# Designing a nanobody against ribonuclease Sa

Ribonuclease Sa is a small bacterial enzyme that cuts RNA after guanine. The site considered here combines strand residues with two neighboring loops.

Target sequence: MRGDDRRGDAYPAFLPREAHDVLRRIAAGGPFDHRQDGSTFQNRENRLPKQPRGYYREYTVETPGSDDRGARRIVTGGDPPREYFYSDDHYRSFRRFDLAEGASR

Starting nanobody: QVQLVESGGGLVQAGGSLRLSCAASGRISIIFAMGWFRQAPGKEREIVGAITSFDGRTYYADSVRGRVTISRDYAQNTVYLQMNSLKPEDTAVYYCAATPLVLPLSRLDPSKIDYWGQGTQVTVSS

The two are predicted to dock like this:
């Protein structure tokens, strides 16, 4: 299905549309497709700013055609989420983003 | 999603000062860091310095350390580069840059930058 992404300008252009589904599910409190979704992201490599244990949570973003979880992830910070980061290389690098007001609902 | 507009370039005598400005607009909430790069004729584009959006930490390249200051006006989403004690080797096109990429500022290079301004010429005469 093709949508007009300009109608939903709540999301940064660098996010794949599969991330949009995950962000909507995060806002709704689930459900999620992977048992790892919503679990603590440890930030062991310190690639994100340092925060107390449990502050970061990870979520899988589907990679079309992949037989496994792929490398795409969203990491949230805070409860409720106040910070958002996207990785497409399995946590080796991140891009920061915020949601437009109302997009996360 | 982000537009950057520089101003403040020009001709200045060696030993003089110049202040560059960069106004950011658009989806600025995705910006992790902003900064300044410069490109002299025949040279590669190099970092001058950068500042993080969330806590204002700064980084300066060794070639300009002690002679430049980066500051920010959060209300107007504008970053400034104050350059003092200018030398002829500071002659370059200066570019404002912004990135959503999360990394130590000392690791910024042009390949890490998502958004560039059009550049402003700074010419330092002897």
């Amino acid at each position: 299905m093709r949508g007009d992404d300009r109608r939903g300008d709540a999301y940064p252009a660098f996010l794949p549309r599969e991330a949009h589904d995950v962000l909507r599910r995060i806002a709704a409190g689930g459900p999620f497709d992977h048992r790892q979704d919503g679990s603590t992201f440890q930030n062991r490599e310190n690639r994100l700013p340092k925060q107390p244990r449990g502050y970061y949570r990870e979520y899988t973003v589907e990679t079309p055609g992949s037989d496994d979880r792929g490398a795409r992830r969203i990491v949230t910070g805070g409860d409720p989420p106040r910070e958002y980061f996207y990785s497409d290389d399995h946590y080796r690098s991140f891009r920061r983003f915020d949601l437009a007001e109302g997009a996360s609902r | 999603q982000v537009q950057l507009v520089e101003s403040g370039g020009g001709l200045v005598q060696a030993g003089g000062s110049l202040r560059l400005s960069c106004a950011a607009s658009g989806r600025i909430s995705i910006i992790f860091a902003m900064g300044w790069f410069r490109q002299a004729p025949g040279k590669e584009r190099e970092i001058v310095g950068a500042i993080t959006s969330f806590d204002g930490r700064t980084y300066y390249a060794d070639s300009v350390r002690g002679r430049v200051t980066i500051s920010r006006d959060y209300a107007q989403n504008t970053v400034y580069l104050q350059m003092n004690s200018l030398k002829p080797e500071d002659t370059a096109v200066y570019y404002c840059a912004a990135t959503p990429l999360v990394l130590p500022l000392s690791r910024l290079d042009p390949s890490k930058i998502d958004y560039w301004g059009q550049g402003t010429q700074v010419t330092v005469s002897s």

Numbering runs sequentially along each chain rather than following an antibody scheme. On the target, F85, R95 and R96 lie in strands, while E45 to P49 and R92 to F94 lie in loops. The nanobody reaches them through its binding loops, CDR1, CDR2 and CDR3.

All structures and binding effects here are computed, and none has been checked by experiment. Each step mutates the current lead, the best design so far, and is compared with it.

## CDR1 and CDR3 along the target's strand

Q: How does the starting design respond to I30K/P100Q/V102Q, spanning CDR1 and CDR3?

A: It ranks worse. Originally, I30 rests against target F97, P100 against target F14, and V102 against target L48, F85 and F94. The backbones of P100 and V102 also hydrogen-bond to target R96 and F94, respectively. The variant cannot be placed reliably, perhaps because three nonpolar contacts are handed to polar side chains.

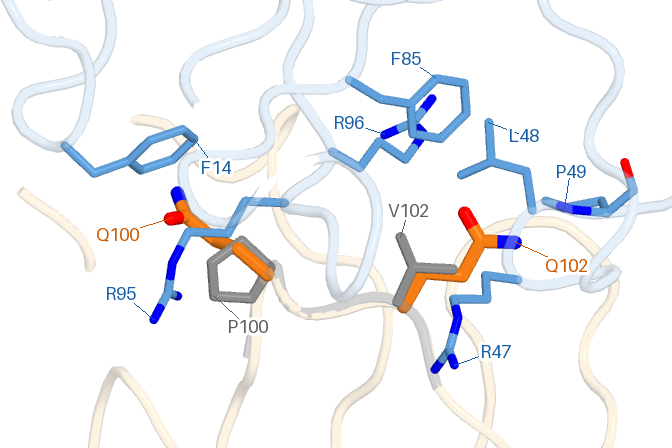
V102Q and P100Q laid onto the earlier pose near target F14, L48 and F85, with old side chains gray, new ones orange and target residues blue. These views use one predicted model apiece and draw its polar contacts as dashes; the text goes by what most predictions agree on, which may be fewer bonds.

Q: What does D114N do in CDR3?

A: It is predicted to weaken binding. D114 forms a salt bridge with target R95, and with N114 the pose becomes uncertain. Asparagine keeps the size of aspartate but drops its charge, so the charge probably matters.

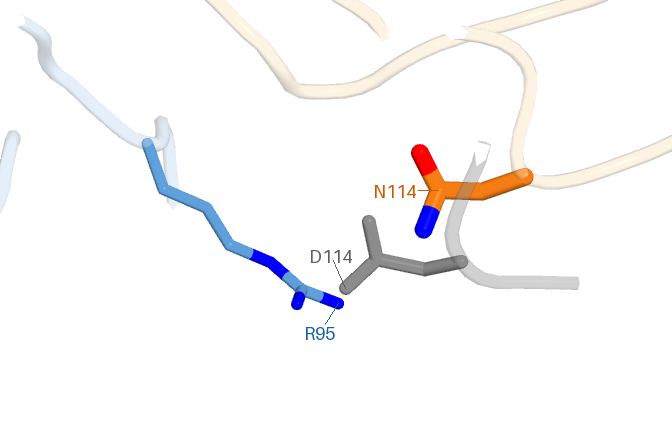
D114N beside target R95.

Q: What about R27E/S29R in CDR1, joined by L101P in CDR3?

A: The combination is computed to be unfavorable. R27 hydrogen-bonds to the backbone of target D9 and A10, S29 has a backbone hydrogen bond to target R96 and touches target D98, and L101 lies against target R95. No dependable pose remains. Charge reversal, added bulk or proline's constrained backbone could each be responsible.

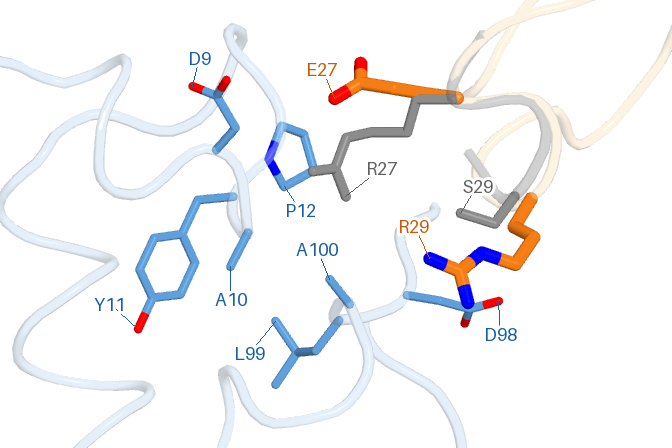
R27E and S29R laid onto the earlier pose near target D9, A10 and D98.

Q: How does R27T/S29L/P100Y compare?

A: It ranks worse, so the starting design remains the current lead. Threonine may be too short for R27's hydrogen bonds, leucine enlarges a small residue beside target D98, and tyrosine replaces the compact proline next to target F14. Without a trustworthy pose, these effects cannot be separated.

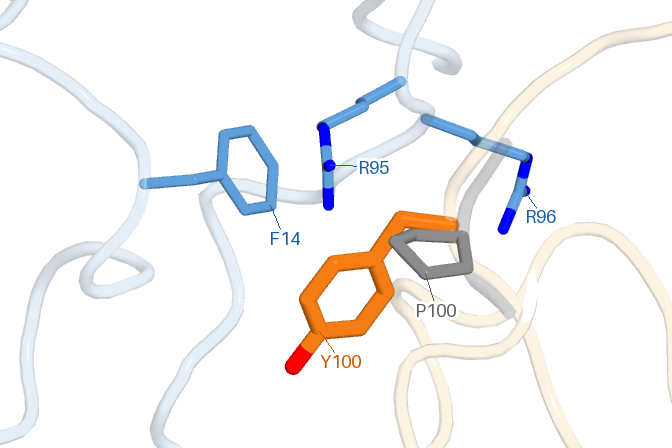
P100Y near target F14, R95 and R96.

## CDR2, CDR3 and the nonpolar patch

Q: What follows from F54L in CDR2?

A: It is predicted to strengthen binding and is carried forward. F54 touches target P49, whereas L54 reaches both P49 and R96. Binder I31 gains a backbone hydrogen bond to target R96 and binder D55 meets target P49, although P100 loses target F14. The smaller, still hydrophobic side chain may let the loops settle differently.

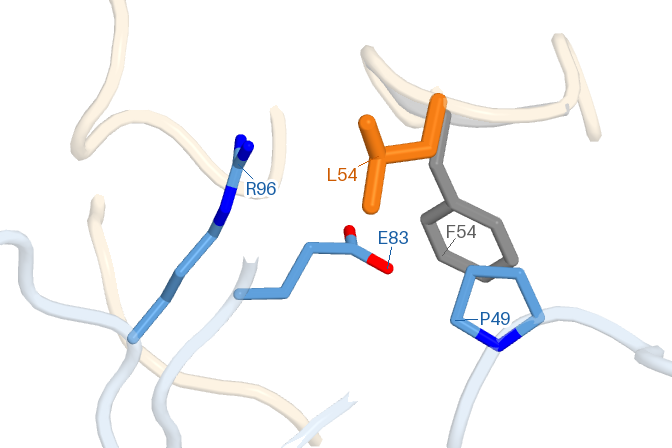
F54L near target P49, E83 and R96, with the old binder laid onto the new pose.

Q: With L54 in place, what is the effect of V102I in CDR3?

A: It is predicted to diminish binding sharply. V102 sits among target R47, L48, F85 and F94, with its backbone bonded to F94, but the I102 variant has no clear pose. Isoleucine adds only one carbon, and the contacts do not explain so large a loss.

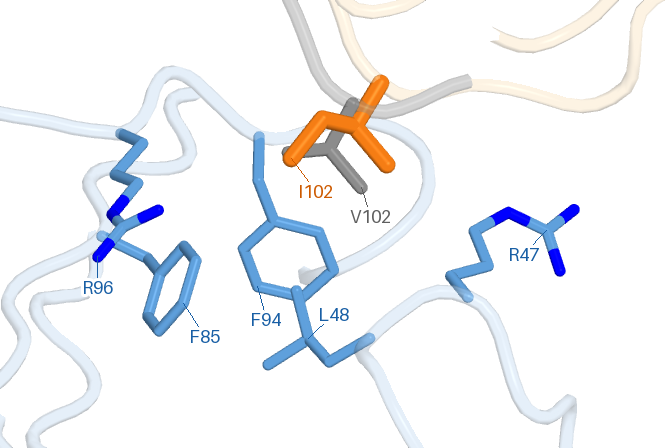
V102I among target R47, L48, F85 and F94.

Q: How does L54F/P100E/V102Y fare, with its return to phenylalanine in CDR2?

A: It ranks better and becomes the current lead. The pose shifts, and Y102 keeps target L48, F85 and F94, including the backbone bond, though not R47. Its ring plausibly suits this aromatic, nonpolar patch. E100 only grazes target F94 and R95, giving up proline's closer contact with R95 and its backbone bond to R96. F54 touches only target P49, and L101 gains target S93. In CDR1, S29 loses its hydrogen bonds to target R96 and D98, and I30 leaves target F97. This step alone cannot assign the credit.

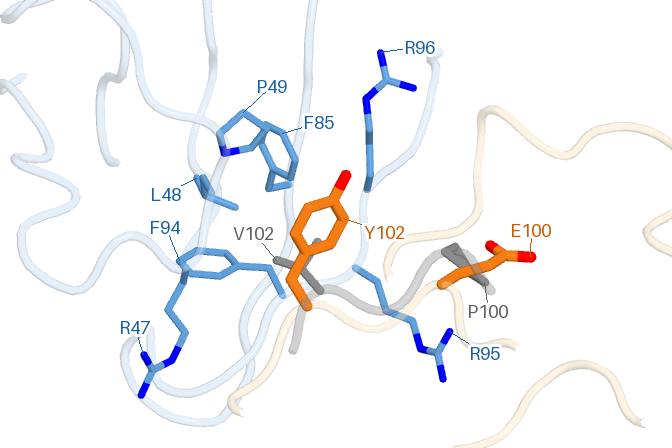
V102Y and P100E near target L48, F85, F94 and R95.

Q: What happens with D55Y/Y102I/L103I, across CDR2 and CDR3?

A: The set is predicted to be strongly deleterious. D55 has no stable target contact, and L103 only brushes target R47, R92 and S93. The variant's placement is unresolved, and losing the Y102 ring from the nonpolar patch is the likeliest cause, though it is not isolated.

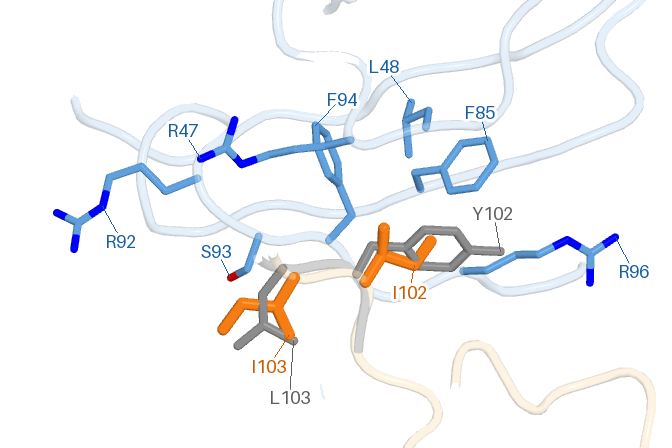
Y102I and L103I near target L48, F85, S93 and F94.

## The polar rim and the center of CDR3

Q: What comes of exchanging three charged residues through R57L/R107F/D114Q?

A: The design ranks far worse. R57 in CDR2 hydrogen-bonds to the backbone of target N46, R107 in CDR3 lies near the like-charged target R92, and D114 pairs with target R95. None of their replacements keeps a lasting contact. E100 picks up a salt bridge to R95, but neither this nor removing a possible repulsion appears to offset the losses.

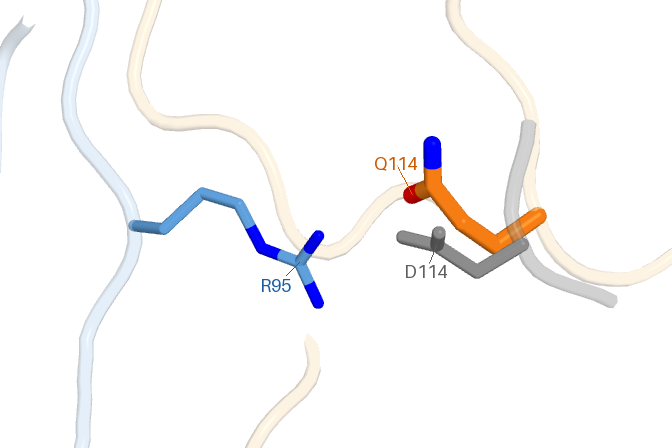
D114Q beside target R95.

Q: What if Y102V alone restores the original valine?

A: It is predicted to weaken binding greatly. Tyrosine's contacts with target L48, F85 and F94 give way to an uncertain pose. This single mutation shows that the current lead depends on Y102, probably because the ring covers more of the patch than valine can.

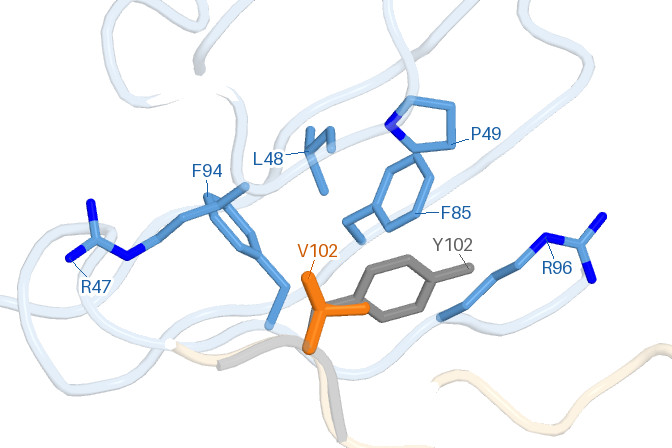
Y102V near target L48, F85 and F94.

Q: Where does T52E/E100P/Y102I leave the design?

A: It ranks far worse, with no reliable pose. T52 in CDR2 has no regular target contact, and E100 has only faint ones with target F94 and R95. Restoring proline does not rescue a variant that adds a charge at 52 and again removes the ring beside target F85.

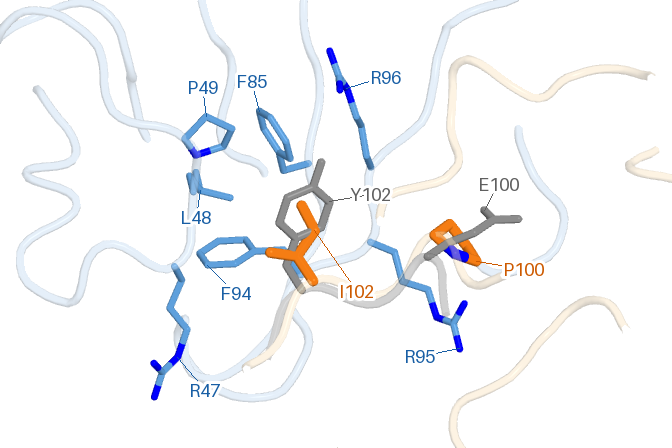
Y102I and E100P near target F85, F94 and R95.

Q: And R57M/Y102E/L103Y, which places tyrosine one position along?

A: This is computed to be highly unfavorable, and the binder's position is unclear. Methionine cannot make R57's side-chain bond to target N46, and glutamate brings charge to a nonpolar patch. Position 103 faces target R47, R92 and S93, so a ring there probably cannot substitute for Y102.

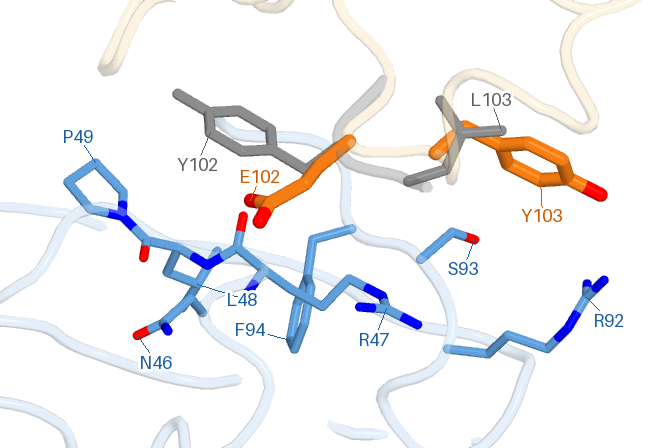
Y102E and L103Y laid onto the earlier pose near target R47, L48, S93 and F94.

Q: What does R57T do by itself?

A: It is predicted to be neutral, and the current lead keeps R57. The shorter threonine loses the hydrogen bond to the backbone of target N46 and finds no replacement. That bond seems to contribute little, which also makes its loss an unlikely explanation for the earlier drops.

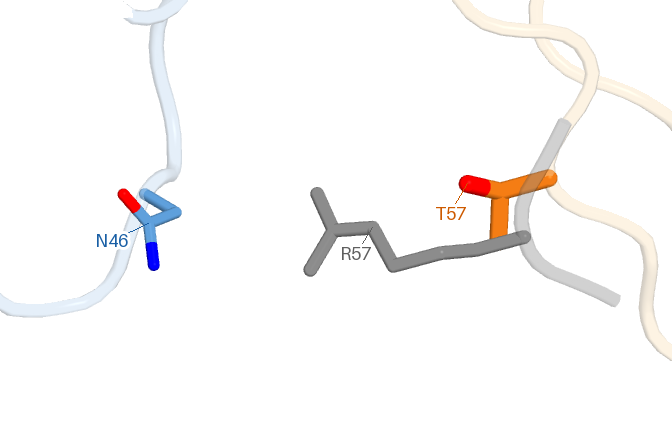
R57T beside target N46.

Q: How do three CDR3 mutations, Y102V/L103I/D114N, act together?

A: They are predicted to diminish binding severely, and no convincing pose emerges. The ring against target F85 and F94 and the charge facing target R95 both disappear. Y102V and D114N have each ranked worse alone, so this says little about I103.

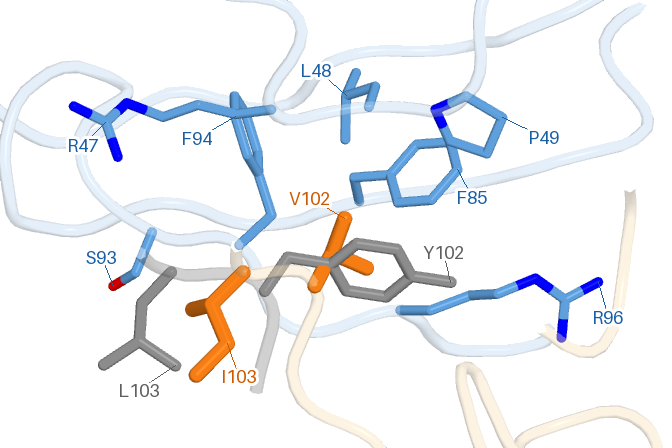
Y102V and L103I near target L48, F85, S93 and F94.

## Around the target's loops

Q: What is the result of F54D/P104M/D114Y?

A: The variant ranks far worse and cannot be positioned with confidence. Aspartate replaces the hydrophobic contact with target P49, flexible methionine replaces the CDR3 proline against target R47, and tyrosine cannot form a salt bridge with target R95. Any of these could contribute.

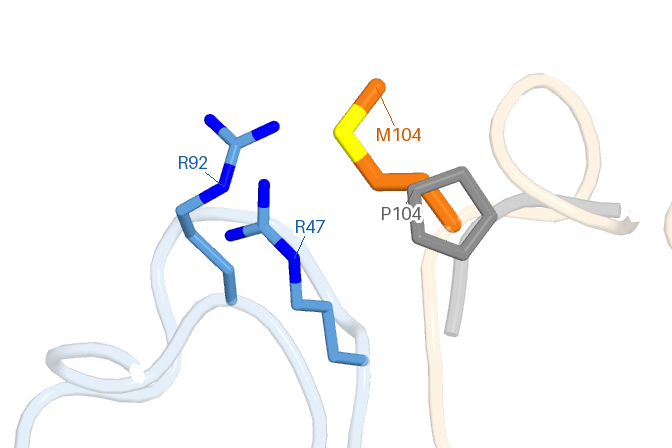
P104M near target R47 and R92.

Q: What do the three aromatic substitutions F54W/R57H/L101Y bring?

A: They are predicted to be markedly deleterious. The original residues meet target P49, target N46, and target S93 and R95, respectively, but the variant's pose is indeterminate. Larger rings at 54 and 101 may crowd the interface even though Y102 and D114 remain.

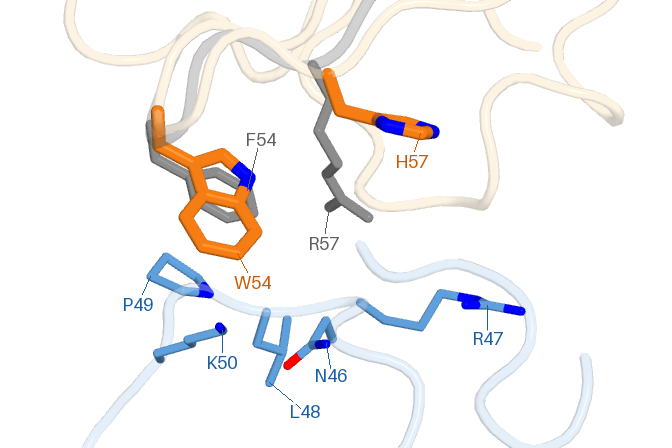
F54W and R57H near target N46 and P49.

Q: What if R57E/E100P/Y102V restores both original CDR3 residues while reversing a CDR2 charge?

A: It ranks far worse, although the pose shifts to recover several early contacts. P100 meets target F14 and R95 and bonds to the R96 backbone, while V102 holds target L48, F85 and F94. Binder R27 reaches target D9 and P12, and S29 bonds to target R96 again. Meanwhile, E57 loses target N46, L101 loses target S93, and P104 loses target R47. The recovered contacts apparently do not compensate for leaving the arrangement built around Y102.

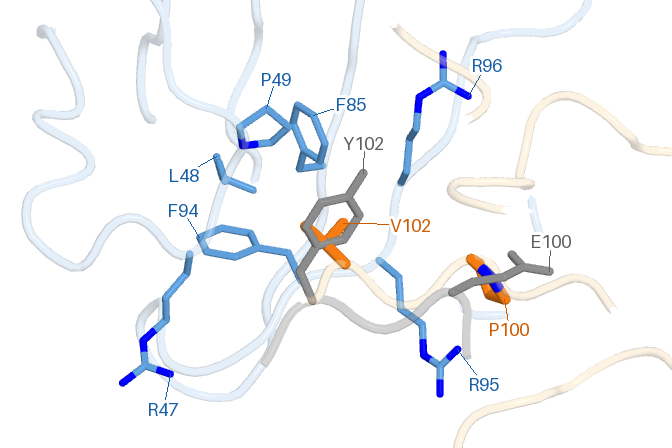
Y102V and E100P near target L48, F85, F94 and R96.

Q: How does I28T in CDR1 fare together with L103I/P104K in CDR3?

A: The combination is predicted to boost binding greatly and is kept. Neither residue at 28 has a persistent target contact. I103 sits against target S93, which leucine only skims, while K104 trades proline's contact with target R47 for a glancing approach to R47 and R92. Branching close to the backbone at 103 may steady the loop beside Y102. Still, no mutation is isolated, and the contacts do not explain the size of the gain, especially with a lysine near two arginines.

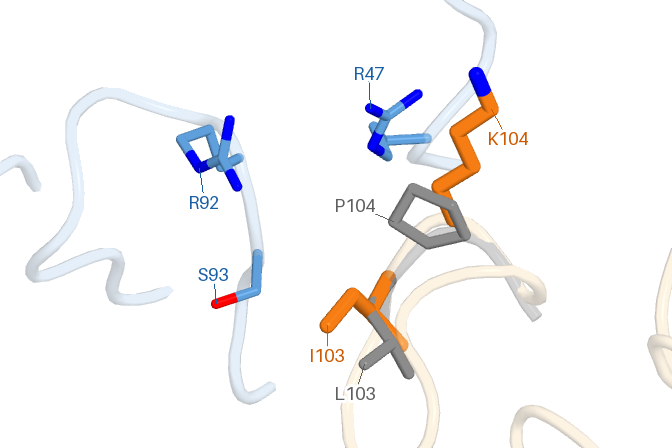
L103I and P104K near target R47, R92 and S93.

## What the target asks of a binder

The best design overall carries I28T/P100E/V102Y/L103I/P104K relative to the start. It ranks far better than that design, and its modeled interface is a confident one.

Final nanobody: QVQLVESGGGLVQAGGSLRLSCAASGRTSIIFAMGWFRQAPGKEREIVGAITSFDGRTYYADSVRGRVTISRDYAQNTVYLQMNSLKPEDTAVYYCAATELYIKLSRLDPSKIDYWGQGTQVTVSS

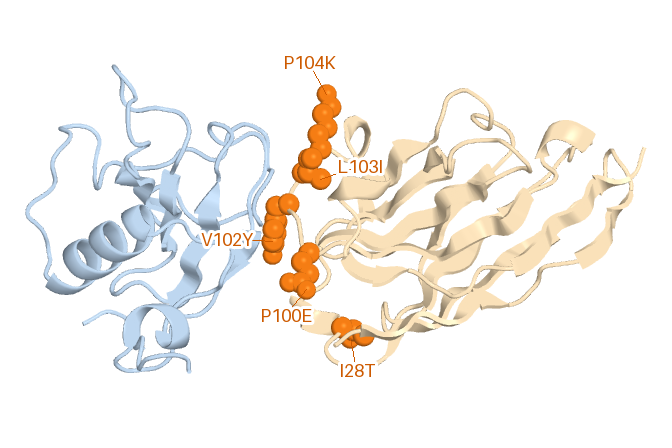
The final complex, with the target pale blue, the binder pale orange and side chains that differ from the start as orange spheres.

The predictions favor an interface centered on CDR3. Binder position 102 does best with tyrosine, which lies against target L48, P49, F85 and F94 and forms a backbone hydrogen bond with F94. Beside it, the aliphatic L101 rests on target S93 and R95, and I103 on S93. A negative charge at binder position 114 is favored opposite target R95, as every variant lacking D114 ranks worse.

In CDR2, the predictions favor a hydrophobic residue at 54, phenylalanine or leucine, against target P49. Position 57 accepts threonine as well as arginine. T28, E100, I103 and K104 belong to the best design, but their individual value is unresolved, as is the cost of binder R107 lying near target R47 and R92.

The main things to avoid are trading Y102 for a smaller or charged side chain and neutralizing D114. Bulkier rings at 54 and 101, or a charge at 54, also look unfavorable, though that evidence comes only from combined mutations.